Side chains at the interface of a minibinder and a Lar family protein

The target is a Lar family restriction alleviation protein from Streptomycetaceae: MTRTPRPGARCPVCGLDQGFDPWGSDGLTPSFAICSCCFIEFGYEDASNAGVMTARAAWIEAGCPWRGSVSERPAAWDPQVQLIDSLKLP

The starting design is a 65-residue minibinder: SIEYYGDVPEEYKRAVEELYRYITAPVAIIPFEDGYFRIRRKPSGEVEIRYLDANGVPQYLFRIQ

Computed backbone of the complex, before any changes:
């Protein structure tokens, strides 16, 4: 499987800032944390470029939902803003 | 005790309650309905269980301390 290294603090699927690097500083070491927005697990759904593309397409088709706990959702969170953030992903 | 995240149907709760005690591997994949459970036994002793639907979309999360 082919996977682009993903350093940085953003979820590779939805772009939500995690507050830590979900794939480590090298972009190659999965944390296995769960994104509160798209609900993927870092190391599983995003373990290949094809997996990222599939998960992102499904999340967008569903309307860019917040799939995790509402208690973790920022008060000003907006699905259209989250979509724009996902489009900034490499 | 088992913590449930999301609007989890009762049959899924029962399946998790019955199976997690018998899973000793660090990772297990158990088919259920049209999707599957993915069970991770963490070094901390926490058991994390995800349900993923037929399209591979994560639907539910269960945590057991």
């Amino acid at each position: 499987m082919t996977r682009t290294p993903r350093p940085g603090a953003r979820c590779p699927v939805c772009g939500l800032d995690q507050g830590f690097d979900p794939w480590g500083s090298d972009g190659l070491t999965p944390s296995f944390a769960i994104c509160s927005c798209c609900f993927i697990e870092f190391g599983y759904e995003d373990a290949s470029n094809a997996g990222v593309m599939t998960a992102r397409a499904a999340w967008i088709e569903a309307g860019c939902p917040w799939r995790g706990s509402v208690s973790e959702r920022p008060a000003a969170w907006d699905p259209q803003v989250q979509l724009i953030d996902s489009l900034k992903l490499p | 005790s088992i913590e449930y995240y999301g609007d989890v149907p009762e049959e899924y709760k029962r399946a998790v309650e019955e199976l997690y005690r018998y899973i000793t591997a660090p990772v297990a994949i158990i088919p259920f309905e049209d999707g599957y459970f993915r069970i991770r036994r963490k070094p901390s002793g926490e058991v994390e269980i995800r349900y993923l639907d037929a399209n591979g979309v994560p639907q539910y999360l269960f945590r057991i301390q």

The binder lays its strands against a surface that is partly acidic and partly hydrophobic. Its R38, R40 and R50 form salt bridges with target E41, and R38 also pairs with target E45. Binder R38 and R40 lean on target Y44, R40 meets target F32, and binder R50, P58 and L61 cover the target's I34 and F39 patch.

All structures here are computed, as is every verdict on whether binding rises, falls or holds; nothing is measured. Each variant is made from and compared with the parent, the best design so far.

What do E3R in the first strand and the loop mutations V8T and D34N do together? The variant ranks lower. None of the original residues touches the target steadily, and their replacements cannot be placed reliably, so contacts do not explain the drop.

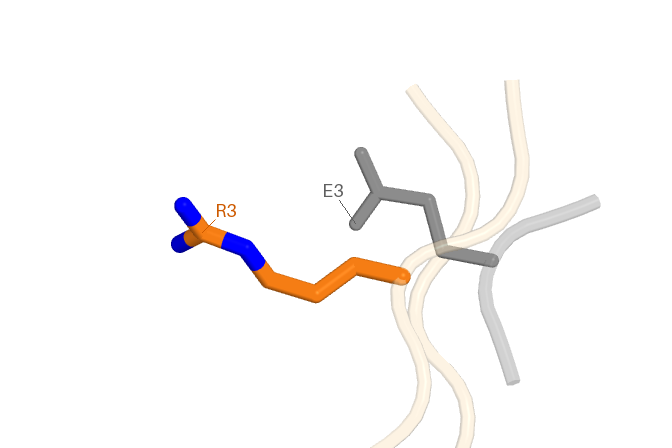
E3R, with no target residue near enough to draw; close-ups show old side chains in gray, new ones in orange and target residues in blue. The close-ups each come from a single predicted structure, whose polar contacts are dashed; only those that persist from model to model count as bonds in the text.

What about E48I, in the fourth strand? It is predicted to be harmless. Glutamate sits near the like charge of target E41, which isoleucine only grazes. Removing that apparent repulsion gains nothing, suggesting that it costs little.

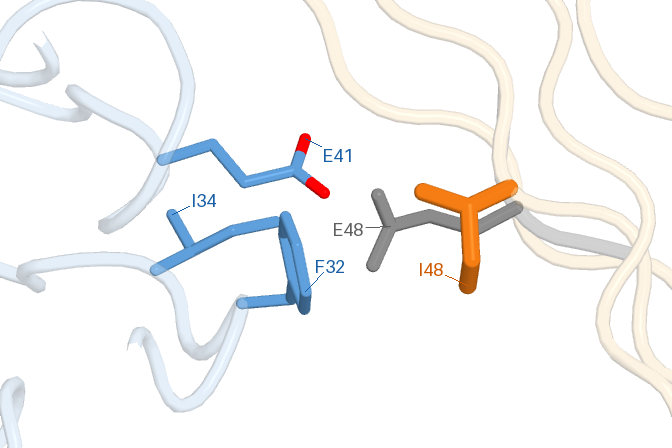
E48I with target F32, I34 and E41.

How does E48H fare at the same site? It scores below the parent. Histidine's placement is uncertain. Since isoleucine removes the charge without penalty, the trouble may lie in accommodating a polar ring.

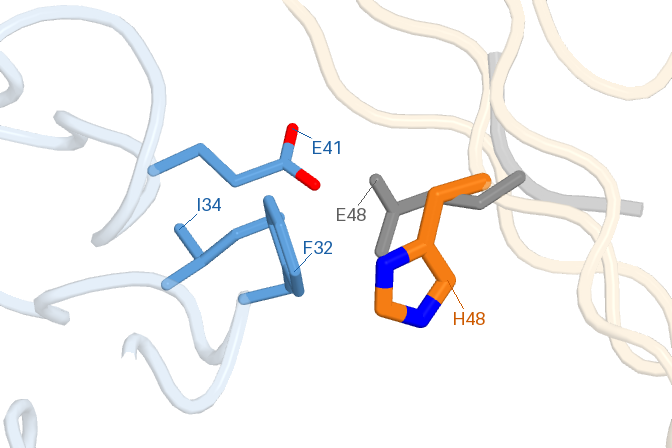
E48H with target F32, I34 and E41.

What follows from R38V, in the third strand? It is expected to hurt. The new pose is unclear, but a short, neutral valine cannot reproduce arginine's salt bridges to target E41 and E45, and may not reach target Y44.

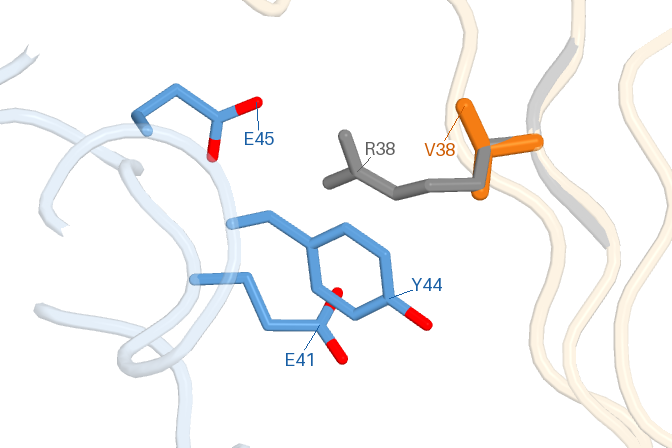
R38V laid onto the parent's pose, with target E41, Y44 and E45.

Suppose E48H, R50F and Q59R come together? The modelled interface deteriorates, with no dependable geometry for the new residues. Phenylalanine cannot supply R50's salt bridge to target E41 or its hydrogen bond to the backbone of target F39. Yet E48H ranks lower alone, so R50F cannot be singled out.

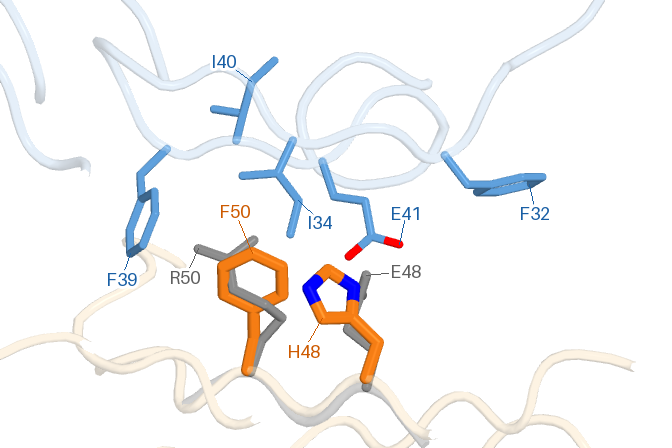
R50F and E48H laid onto the parent's pose, with target F32, I34, F39, I40 and E41.

What does the charge reversal R38E do? It ranks about level with the parent, which is kept. Arginine's salt bridges give way to a like charge beside target E41. However, binder K42 now pairs with E41 and hydrogen bonds to the backbone of target F32, while binder E48 settles against target I34. These gains may compensate in a way not seen with valine.

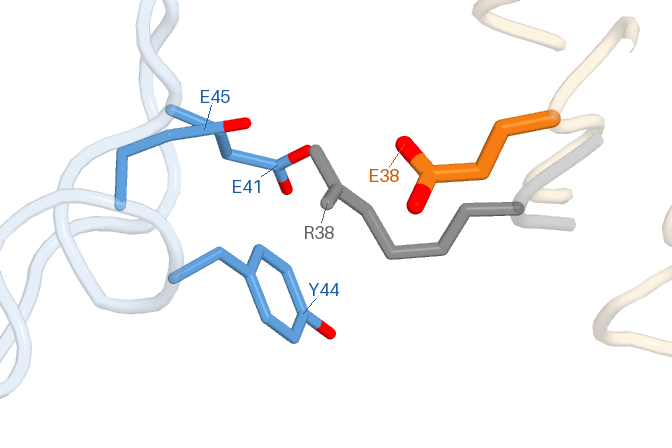
R38E with target E41, Y44 and E45.

How do R38N and the fifth-strand mutations Y60I and L61Y fare? They score far below the parent. Asparagine lacks the charge that pairs with the target's glutamates, and tyrosine adds bulk where L61 rests on target I34 and F39. Either could matter, but the resulting arrangement is unresolved.

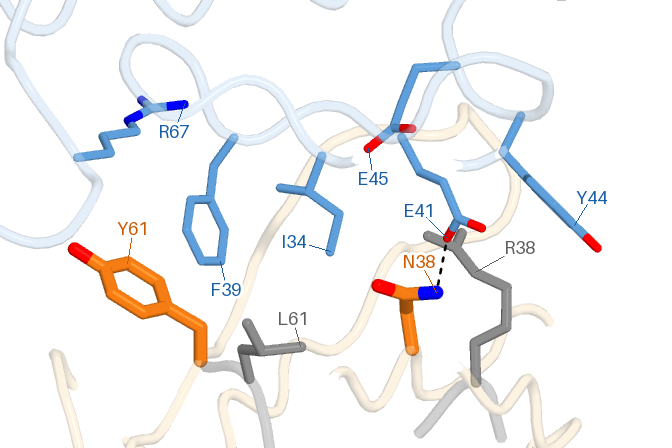
R38N and L61Y with target I34, F39, E41, Y44, E45 and R67.

What happens with L52K, in the fourth strand? It is predicted to be very harmful. Leucine only brushes target E45, and one might expect lysine to pair with that acid. No trustworthy pose shows this, and the contacts leave the large loss unexplained.

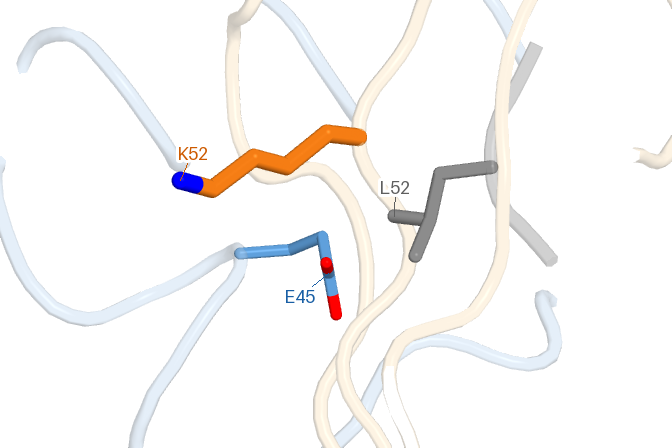
L52K laid onto the parent's pose, with target E45.

And E48Q, L52M and P58A together? The variant ranks lower, and its new side chains cannot be located with confidence. The loop proline lies against target F39, so the smaller alanine may give up useful packing, though the other mutations could contribute.

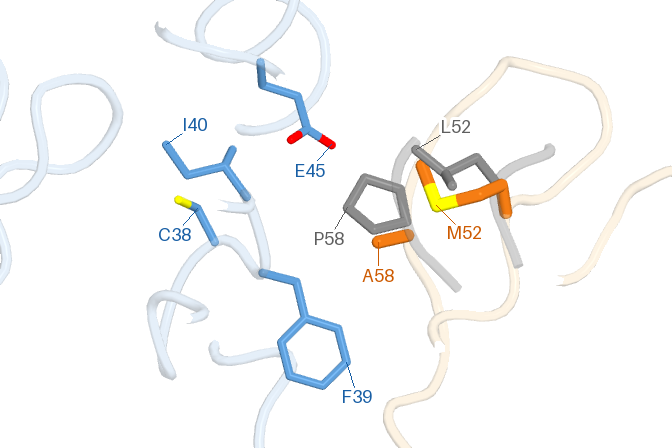
P58A and L52M with target C38, F39, I40 and E45.

What comes of E3R, I29E and K42Q, spread over the first three strands? The modelled interface improves greatly, and this variant becomes the parent. Where I29 has no stable contact, E29 hydrogen bonds to target Y44, a natural pairing of carboxylate and hydroxyl. Binder R3 holds no lasting contact, and Q42 skims target F32.

Elsewhere, binder Y36 gains a hydrogen bond to target Y44, Y5 meets target S69, and E48 trades its closeness to target E41 for packing against target I34. Binder R38 loses target E45, and R40 loses target Y44. The new hydrogen bonds plausibly help, but no mutation is tested alone.

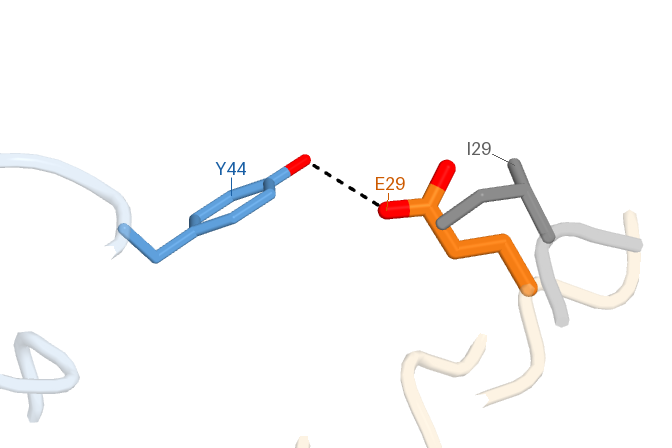
I29E with target Y44.

How does this parent take V27I, in the second strand? The variant ranks far lower. Neither side chain engages the target steadily, so contacts cannot say why one extra carbon matters so much.

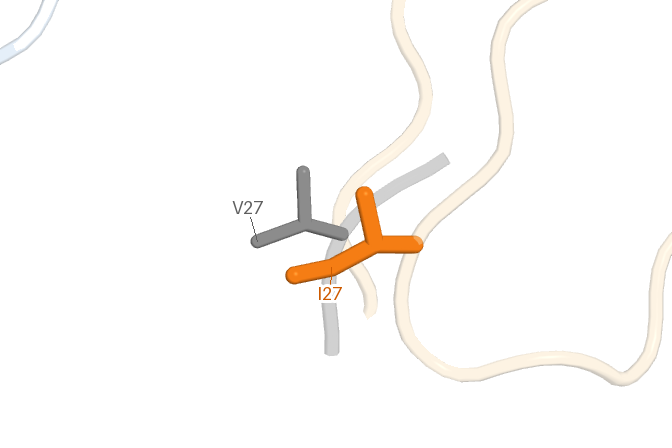
V27I, with no target residue near enough to draw.

What about Y36W, R38Y and Q59E? They are expected to hurt badly. In the parent, Y36 hydrogen bonds to target Y44, R38 pairs with target E41, and Q59 hydrogen bonds to target R67. The new geometry is uncertain, but exchanging a hydroxyl and a positive charge for aromatic bulk may disrupt this polar network.

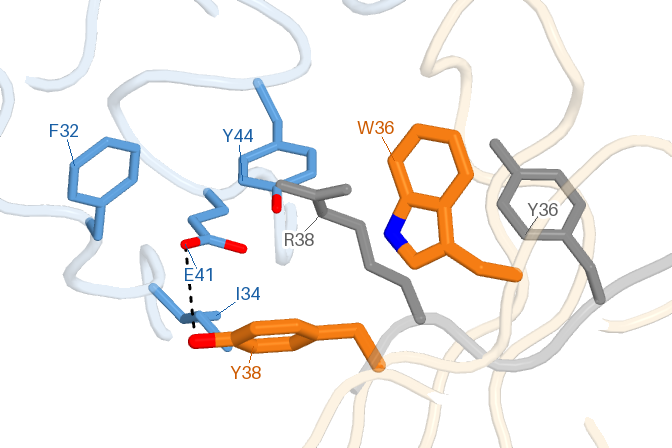
R38Y and Y36W with target F32, I34, E41 and Y44.

Where do R38K, Q42I and Q59F land? Far below the parent, and without a reliable pose. Lysine keeps the charge but lacks arginine's flat guanidinium group, which may suit target E41 and Y44. Its effect cannot be separated from those of the two hydrophobic substitutions.

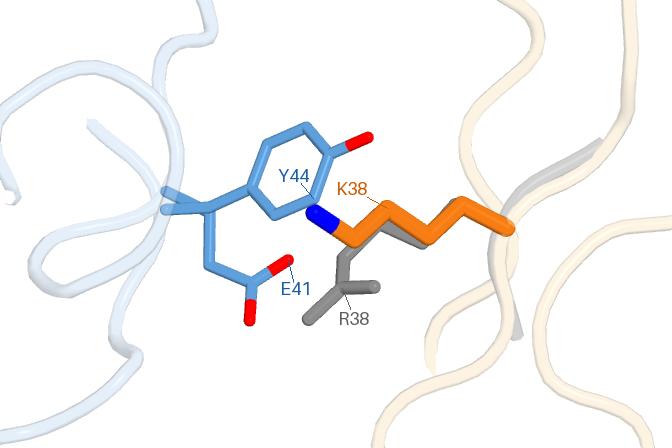
R38K laid onto the parent's pose, with target E41 and Y44.

What do E29I, D34N and R50K bring? The modelled interface deteriorates sharply. Restoring isoleucine removes a hydrogen bond to target Y44. Binder K50 keeps the links to target E45 and the F39 backbone, but loses target E41 and I34. Both losses are plausible causes, and new packing between binder V57 and target A58 does not rescue the variant. Binder position 34 still has no steady contact.

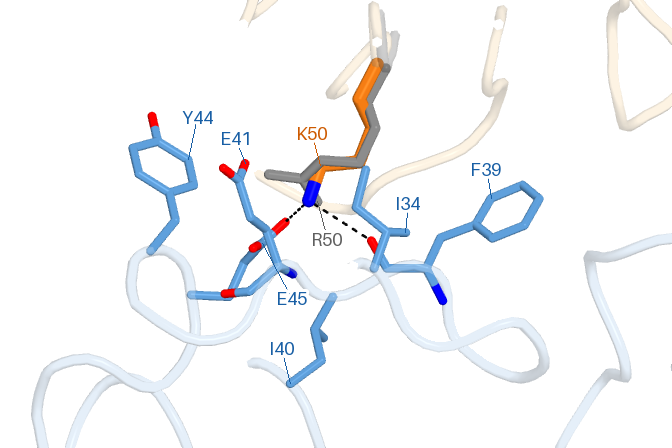
R50K with target I34, F39, I40, E41, Y44 and E45.

What is the effect of L61W? It is predicted to be harmless, and the parent stays. Tryptophan covers target I34 and F39 as leucine does, while some other contacts shift, including binder Y5 from target S69 to E72. The site seems to accept a larger hydrophobic group without rewarding it.

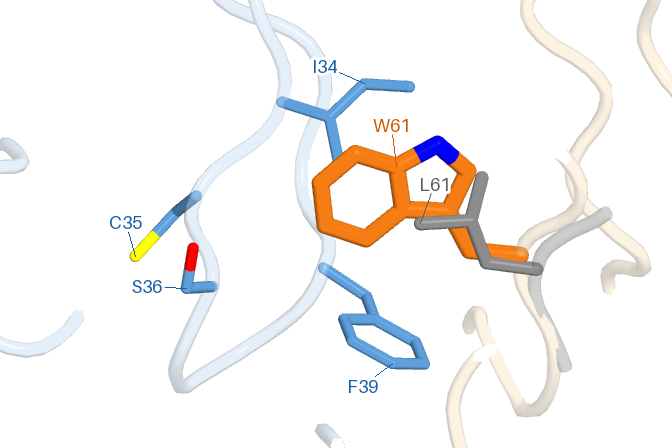
L61W with target I34, C35, S36 and F39.

And R40W, in the third strand? It scores far below the parent. Arginine both lies against target F32 and pairs with target E41. Tryptophan, whose position is unsettled, might offer packing but cannot offer charge, and may also be too broad.

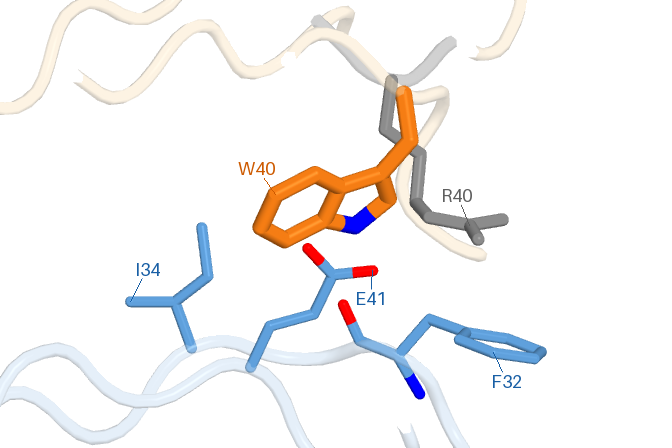
R40W laid onto the parent's pose, with target F32, I34 and E41.

What does Q59L do in the fifth strand? It is predicted to be helpful, and the variant becomes the parent. Glutamine's hydrogen bond to target R67 gives way to glancing contact with target F39 and R67. That hardly explains the gain, though leucine may suit the edge of the hydrophobic patch.

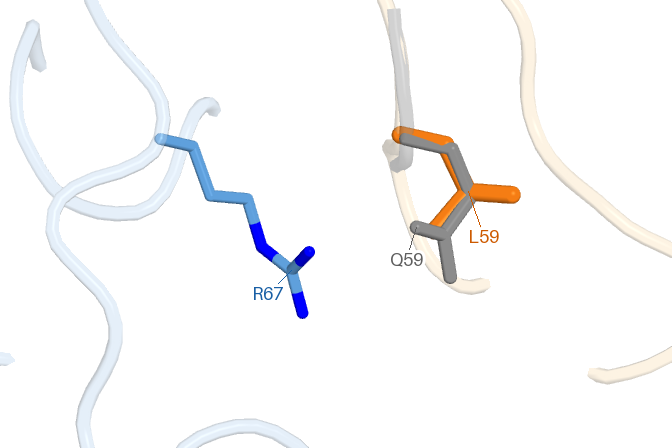
Q59L with target R67.

How do R38W, R40F and L59W fare together? The variant ranks far lower, and none of the rings is placed with certainty. Two arginines that pair with target E41 are gone, so lost charge is a likely cause, perhaps alongside crowding.

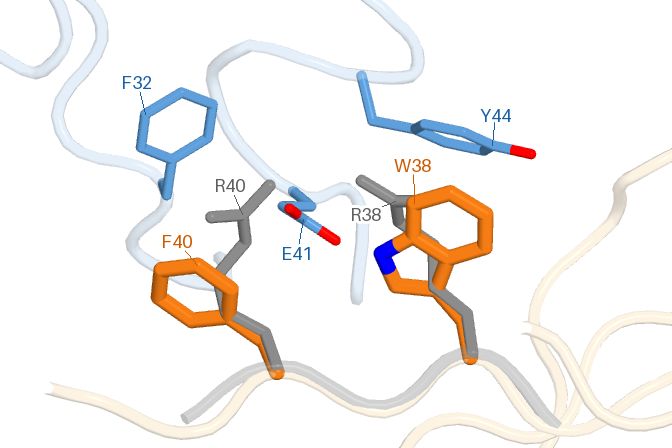
R38W and R40F laid onto the parent's pose, with target F32, E41 and Y44.

The best design carries E3R, I29E, K42Q and Q59L, ranks far above the start, and has a confidently predicted interface: SIRYYGDVPEEYKRAVEELYRYITAPVAEIPFEDGYFRIRRQPSGEVEIRYLDANGVPLYLFRIQ

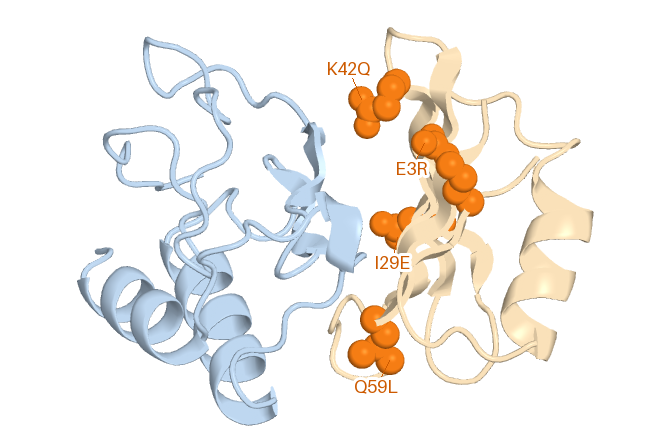
The final complex, with the target pale blue, the binder pale orange and side chains that differ from the start as orange spheres.

What, then, does this target want? The predictions favor arginines at binder positions 38, 40 and 50, surrounding target E41 while packing against target Y44, F32 and I34 respectively. R50 also reaches target E45 and the F39 backbone. They favor hydrogen-bond partners for target Y44, here binder E29 and Y36, and hydrophobic cover around target F39 and I34 from binder Y5, P58 and L61. Leucine is preferred to glutamine at binder position 59, and tryptophan is tolerated at 61.

The predictions disfavor aromatic or short neutral replacements for those arginines, and even lysine appears only in lower-ranking variants. Much of that evidence comes from combined mutations, and R38E holds level in a design where binder K42 can step in. Also best avoided are binder H48, K52 and I27, each predicted to be harmful alone for reasons the contacts do not reveal.